Student: The target is a lipoyl-binding domain-containing protein from Brevibacillus, possibly just one domain of it: MVLKDEIIARLAGTIQQISCQTGEYVQEGETLFVLVSQEGETIPVISRVSGKVGELEVELGEDVIAGMILTVVYME

The starting binder is a nanobody, numbered sequentially along its chain: QVQLQESGGGLVQAGGSLRLSCAASGNVYRITAAGWYRQAPGKERELVAGIRRGDRTNYADSVKGRFTISRDNAKNTVYLQMNSLKPEDTAVYYCAVILKGSPWSNDPYFYWGQGTQVTVSS

This is the structural model for those sequences.
């Protein structure tokens, strides 16, 4: 059984920073992306689980709407 | 400065199809990301389908295989094709877009549609 946690943008904004890479092991609470909201607020996107980062779905500077998947963290 | 025109909602029987459209007009250079959200009474608004750069898409699990988001960049229009509709798809559907107003600025602008009712009867 493969457990996964989809890492989503909770607000619309622009990807300011990517702090992870495909295949990397990350810990619960680790920042994976930084999003700049429409109001200019910087919002860290953190992993809620420990696991391995899958394919990155976004690039630096990309606009995203709320609910879009940025990557997946695979637990084991 | 930018107007979103939503259309295509209404009443349909279970198993039926609807196609929602969301056309952006006015000072629009390019839609960079867009999506369709829905909100049923007593529930939070959820992303149903999103489309972004390179026409990459993602869907809520509940609609995968039944709904298809697409866009026509020449018309600045985003579509949601909804097939095999179920009563649980009943909701107000909202279009949202992020767009740029000119080719020489990266400033994104965000717009919500006013919503369109989709009602699926059994």
């Amino acid at each position: 059984m493969v457990l996964k946690d989809e890492i989503i943008a909770r607000l619309a904004g622009t990807i300011q920073q990517i702090s992870c890479q495909t295949g990397e092991y990350v810990q619960e609470g680790e920042t994976l992306f930084v999003l700049v909201s429409q109001e200019g607020e910087t919002i860290p996107v953190i992993s809620r689980v420990s696991g391995k980062v899958g394919e990155l779905e976004v690039e630096l500077g990309e606009d995203v709407i709320a609910g879009m998947i940025l990557t997946v963290v695979y637990m084991e | 400065q930018v107007q979103l025109q939503e259309s295509g909602g209404g009443l349909v029987q279970a198993g039926g199809s609807l196609r929602l459209s969301c056309a952006a007009s006015g000072n629009v250079y390019r839609i960079t990301a867009a999506g369709w959200y829905r909100q049923a009474p007593g529930k939070e608004r959820e992303l149903v389908a999103g489309i972004r750069r390179g026409d990459r898409t993602n869907y809520a699990d509940s609609v995968k295989g039944r709904f298809t988001i697409s866009r026509d960049n020449a018309k600045n229009t985003v579509y949601l094709q909804m097939n095999s509709l179920k009563p649980e798809d009943t909701a107000v559907y909202y279009c949202a877009v992020i767009l740029k107003g000119s080719p020489w600025s990266n400033d994104p602008y965000f717009y919500w549609g006013q919503g369109t009712q989709v009602t699926v009867s059994s």

Where do they meet?

Tutor: All structures and binding effects here are computed, and none is measured. The site spans the target's acidic stretch from E55 to D63 and the largely nonpolar run from V64 to I69, with A12 and Q38 alongside.

The binder's CDR2 arginines face the acids: R52 pairs with E57 and E62, R53 with E59 and E62, and R56 with E57. In CDR1, T32 hydrogen-bonds to target D63. Framework residues Y37 and L47 cover target I65 to G67. In CDR3, I98 lies against target D63 to I65, and F110 against A12 and Q38.

Student: Is a mutant with R52->S, R53->Y, R56->K and F110->R something I'd regret ordering, binding-wise?

Tutor: Probably; predicted binding gets much worse. No reliable docked arrangement emerges. Removing the arginines that pair with target E57, E59 and E62 may be costly, but the four mutations share the blame.

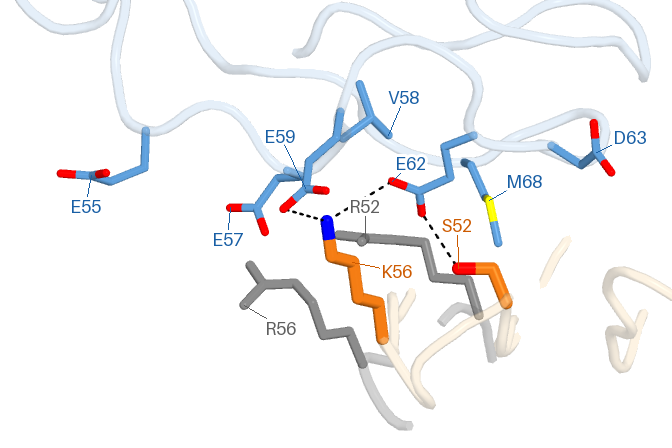
R52->S and R56->K near target E57, E59 and E62, with old side chains in gray, new ones in orange and target residues in blue. Here and below, any dashes link polar atoms that lie close in one sampled model; the text counts only contacts that most of the models share.

Student: Would you expect G54->R to help this binder engage the target?

Tutor: No, predicted engagement seems about the same. The CDR2 glycine has no lasting contact, while arginine forms a salt bridge with target E59. Binder R53 already pairs with that acid, which may limit the benefit. The starting design remains the running best.

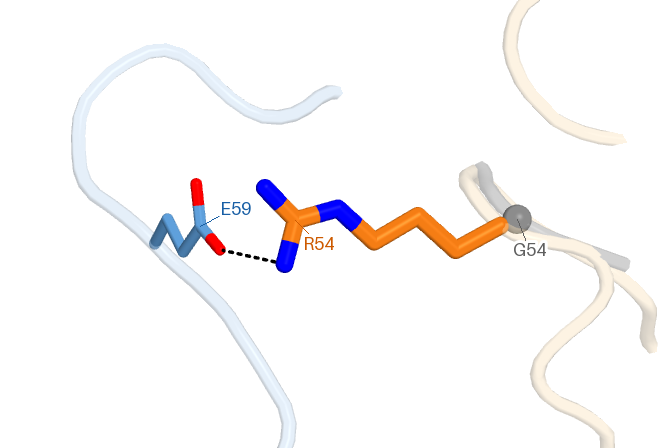
G54->R beside target E59.

Student: Gain, loss or no change from F110->L?

Tutor: A predicted gain, making this the running best. Leucine gives up the ring's contact with target A12, but stays against Q38 and adds a backbone hydrogen bond to it. Binder L47 now reaches M68 and P108 reaches D63, while I98 leaves V64. The smaller side chain may let CDR3 settle more comfortably.

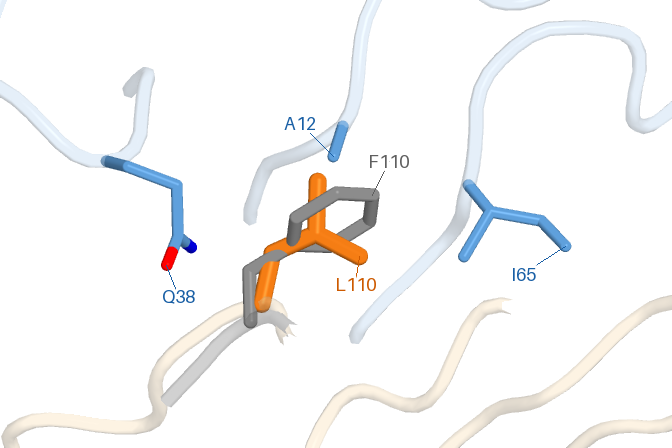
F110->L near target A12, Q38 and I65.

Student: Would I regret ordering R52->K with Y109->H?

Tutor: No, predicted binding improves, and both are carried forward. Lysine still rests against target E57, V58, E62 and M68, though without arginine's salt bridges, and binder R56 gains a bridge to E59. Position 109 in CDR3 only grazes Q38 either way. These contacts don't clearly explain the gain or assign it to either mutation.

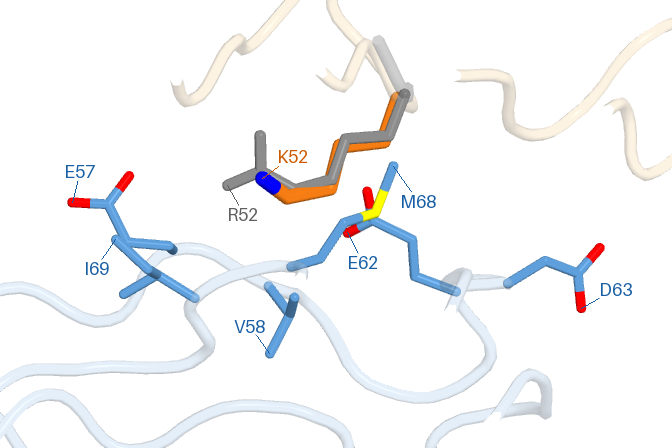
R52->K among target E57, V58, E62 and M68.

Student: Would you expect A34->Y, K52->I, N58->M and P108->Y together to help?

Tutor: No, they should hinder engagement severely. The complex can't be modelled with confidence. Binder position 52 loses its charge beside target E57 and E62, and large rings replace small residues near I65 and D63. Lost attraction or crowding could be responsible.

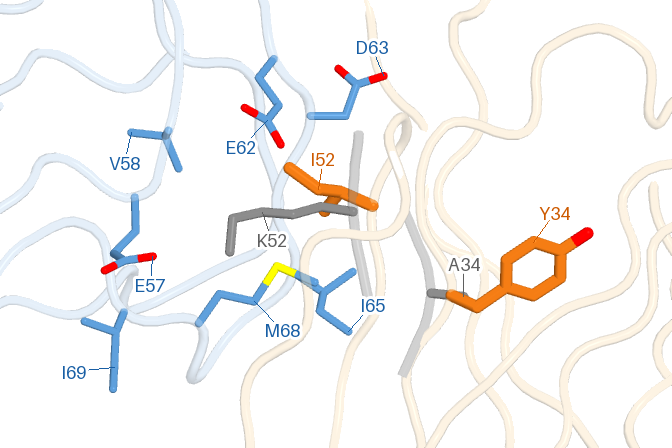
K52->I and A34->Y laid onto the earlier design's pose, near target E57, E62, I65 and M68.

Student: Gain, loss or no change from N58->Q?

Tutor: A predicted gain, so Q58 joins the running best. In CDR2, asparagine only skims target G67 to I69. Glutamine hydrogen-bonds to the backbone of G67 and I69 and leans on M68, so one extra methylene apparently brings the amide within reach. Binder L110 also picks up A12, R56 loses its bridge to E59, and binder D61 no longer sits close to the like-charged target E6.

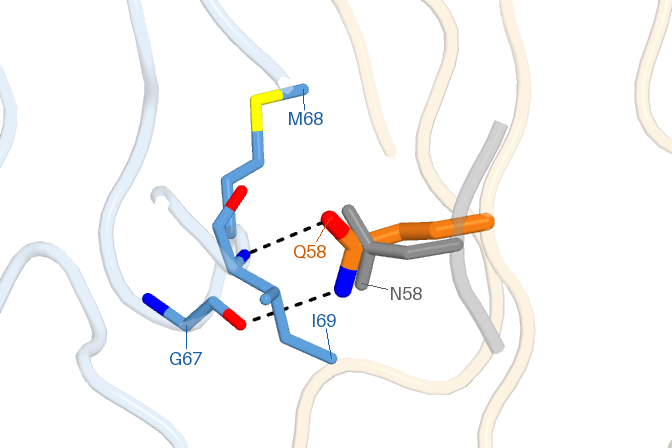
N58->Q beside target G67, M68 and I69.

Student: Is A33->P with P108->T an order I'd regret?

Tutor: Probably; predicted binding gets worse. Proline in CDR1 extends alanine's contact with target D63 to V64 and M68, but T108 loosens from D63. Binder T32 also loses D63, hydrogen bond included, although R30 gains a salt bridge there. Moving prolines in and out may reshape both loops unfavorably.

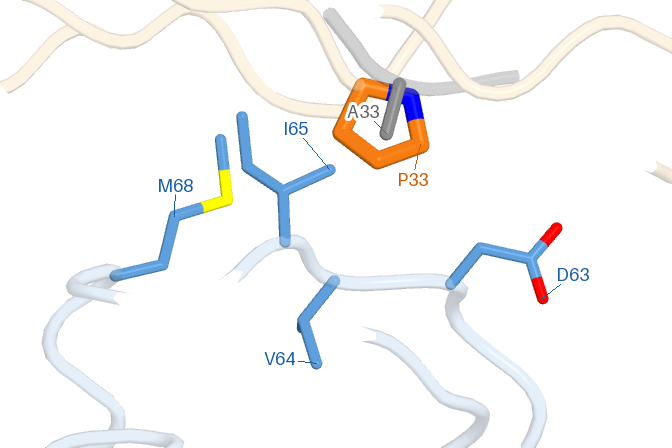
A33->P near target D63, V64 and M68.

Student: Would you expect A34->V alone to help?

Tutor: No, it should hinder engagement badly, and no dependable pose is found. This CDR1 alanine sits at the fringe of target I65 and M68. A branched side chain may be hard to accommodate in this background, but such light contacts don't explain so large a drop.

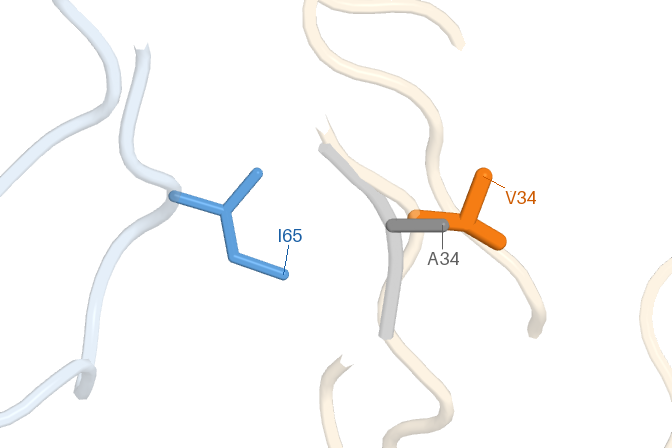
A34->V laid onto the earlier design's pose, beside target I65.

Student: Gain, loss or no change from A34->W, I51->G, R56->V and I98->L?

Tutor: A large predicted loss. Positions 34 and 51 stay peripheral, and L98 adds contact with target A12 and Q38. Valine gives up R56's salt bridge with E62 and hydrogen bond to the E57 backbone. That may matter, as may stripping the side chain from I51, which normally supports the nanobody's fold.

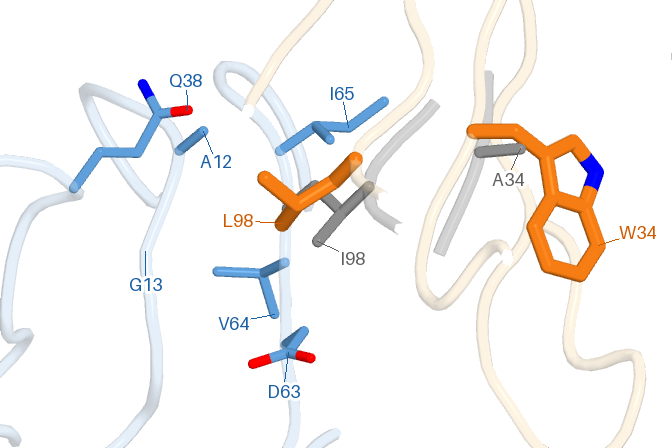
I98->L and A34->W near target A12, Q38, D63 and I65.

Student: Would I regret ordering A34->V, G54->R, L99->A and G101->S together?

Tutor: No, predicted binding improves, and all four enter the running best. R54 lies against target E59 and forms a salt bridge. Binder K52 shifts away from E62, gaining a salt bridge with E57 and a hydrogen bond to the I69 backbone. V34 remains marginal, and CDR3 positions 99 and 101 make no lasting contact.

Separately, A34->V is predicted to be very harmful and G54->R neutral, so context matters. Perhaps the CDR3 mutations help accommodate valine, but nothing isolates that.

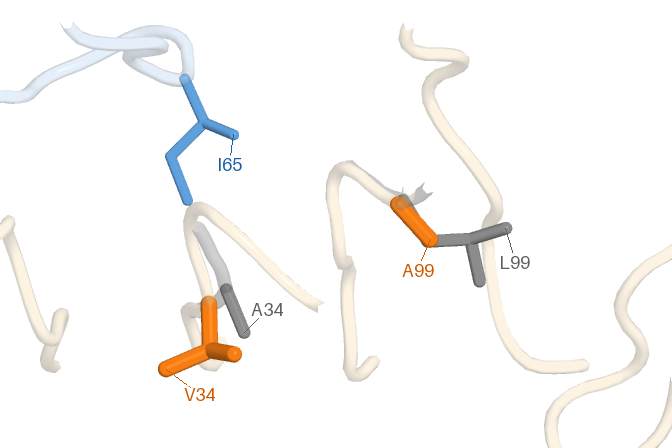
A34->V and L99->A, with target I65.

Student: Would you expect Q58->K to help engagement?

Tutor: No, it should hinder it greatly, leaving no trustworthy model of the complex. Glutamine's amide can both donate and accept hydrogen bonds, whereas lysine only donates. That probably suits the backbone of target G67 and I69 poorly, however acidic the surface nearby.

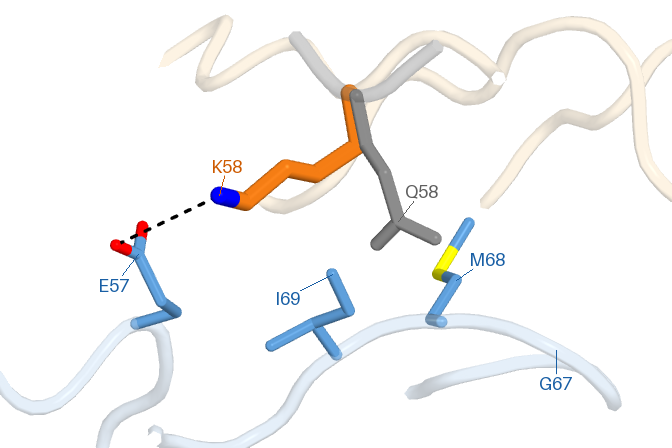
Q58->K laid onto the earlier design's pose, near target G67, M68 and I69.

Student: Gain, loss or no change from K52->N with R56->K?

Tutor: A large predicted loss. Asparagine gives up K52's salt bridge with target E57 and hydrogen bond to I69, and only brushes the surface. K56 pairs with E57 instead of E55, and binder Q58 loses its bond to G67. Position 52 may need length and charge, though the two mutations aren't separated.

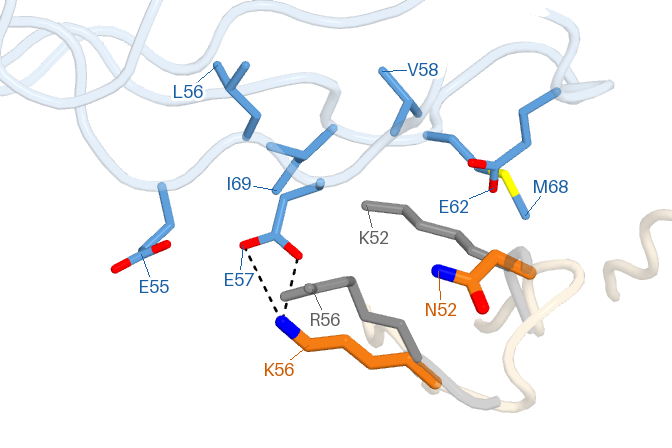
K52->N and R56->K near target E55, E57, M68 and I69.

Student: Is L110->D something I'd regret ordering?

Tutor: Probably; predicted binding gets much worse. Aspartate still touches target Q38, but loses the backbone hydrogen bond and the contact with A12. Binder K52 also loses its bridge to E57. A negative charge likely suits neither this partly nonpolar spot nor an acidic target.

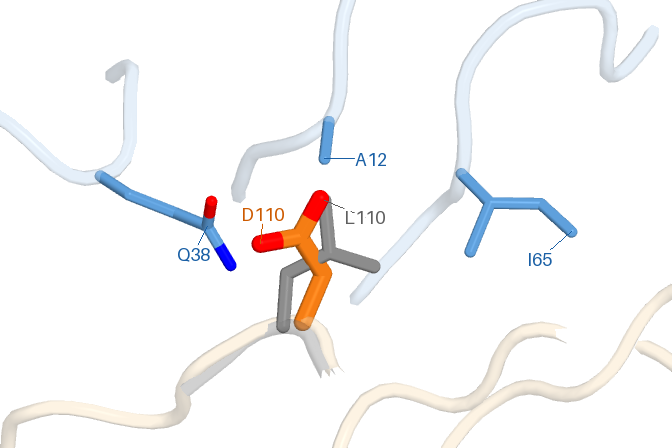
L110->D near target A12, Q38 and I65.

Student: Would you expect I98->L by itself to help?

Tutor: No, it should hinder engagement. Both isomers rest on target D63 and I65, but binder A33 loses contact with D63. Isoleucine's branching may hold the neighboring loop in a better position.

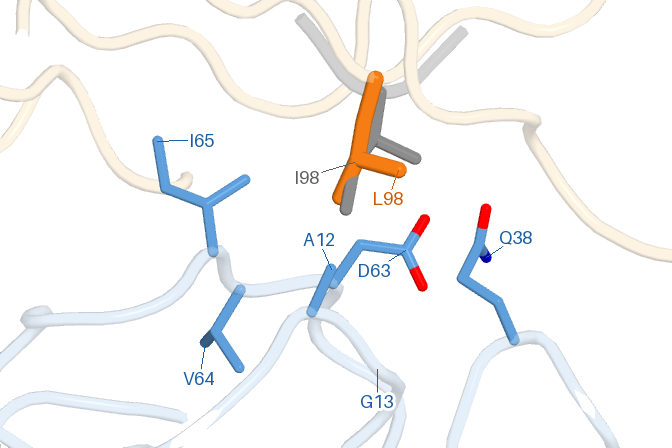
I98->L near target D63, V64 and I65.

Student: Gain, loss or no change from T32->R with G35->D?

Tutor: A large predicted loss, with no convincing bound pose. Arginine replaces the compact threonine that hydrogen-bonds to target D63, and aspartate puts a charge near nonpolar I65, where glycine takes almost no room. Either CDR1 mutation could disrupt the fit.

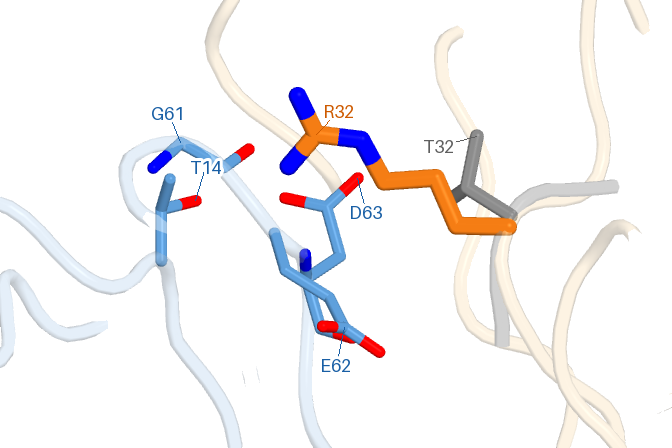
T32->R laid onto the earlier design's pose, near target E62 and D63.

Student: Would I regret ordering R54->N with R56->L?

Tutor: Probably; predicted binding gets worse. N54 offers target E59 a hydrogen bond in place of a salt bridge. L56 loses the bridge to E55 and hardly reaches E57. Removing positive charge from this acidic edge is the likely cost.

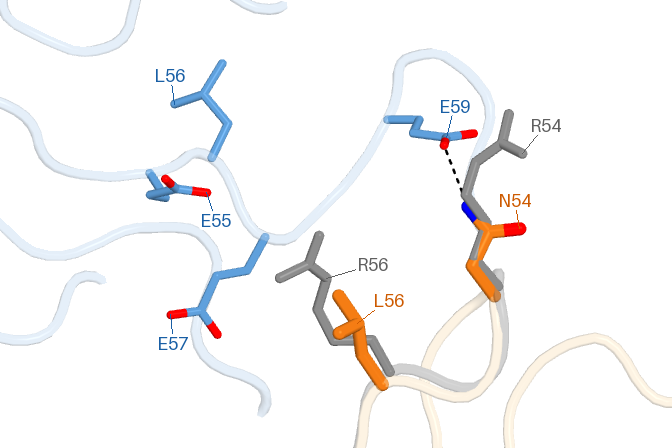
R54->N and R56->L near target E55, E57 and E59.

Student: Would you expect R54->Y with I98->L to help?

Tutor: No, they should hinder engagement. Tyrosine lies against target E59 and hydrogen-bonds to it, but forms no salt bridge. L98 keeps D63 and I65, while binder A33 again loses D63. Since I98->L alone is also unfavorable, tyrosine's share is unclear.

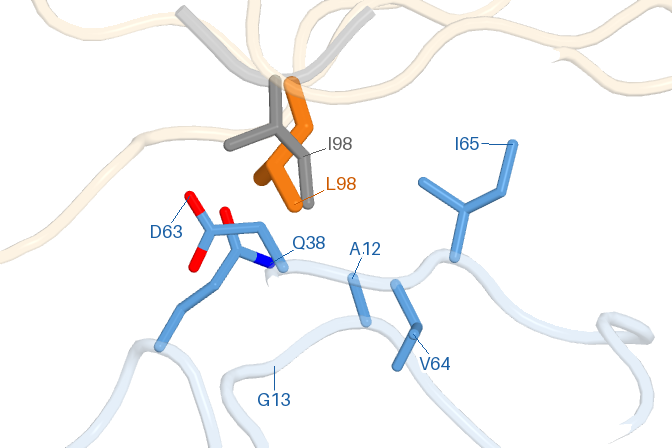
I98->L beside target D63 and I65.

Student: Which design comes out best overall?

Tutor: The one carrying A34->V, R52->K, G54->R, N58->Q, L99->A, G101->S, Y109->H and F110->L. Its predicted binding is far better than the start's, with a confidently modelled interface: QVQLQESGGGLVQAGGSLRLSCAASGNVYRITAVGWYRQAPGKERELVAGIKRRDRTQYADSVKGRFTISRDNAKNTVYLQMNSLKPEDTAVYYCAVIAKSSPWSNDPHLYWGQGTQVTVSS

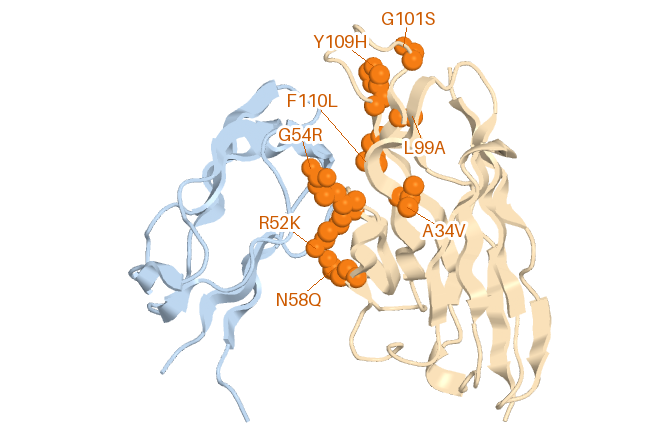
The whole final complex, with the target pale blue, the binder pale orange and side chains that differ from the start as orange spheres.

Student: So what does this target want from a binder?

Tutor: The predictions favor long, positive side chains along its acidic edge: binder K52 at E57, R53 and R54 at E59, and R56 at E55. Beside that edge, they favor glutamine at 58, whose neutral amide reaches the backbone of target G67 and I69.

The rest relies on close fit. Binder T32, A33 and P108 gather around target D63, Y37 and L47 cover I65 to M68, isoleucine at 98 rests on D63 and I65, and leucine at 110 meets A12 and Q38.

The predictions argue against lysine at 58, aspartate at 110 and leucine at 98. Less certainly, because the mutations come in groups, they disfavor removing CDR2's positive charges or adding bulky or charged residues to CDR1. Valine at 34 is favored only with its accompanying mutations.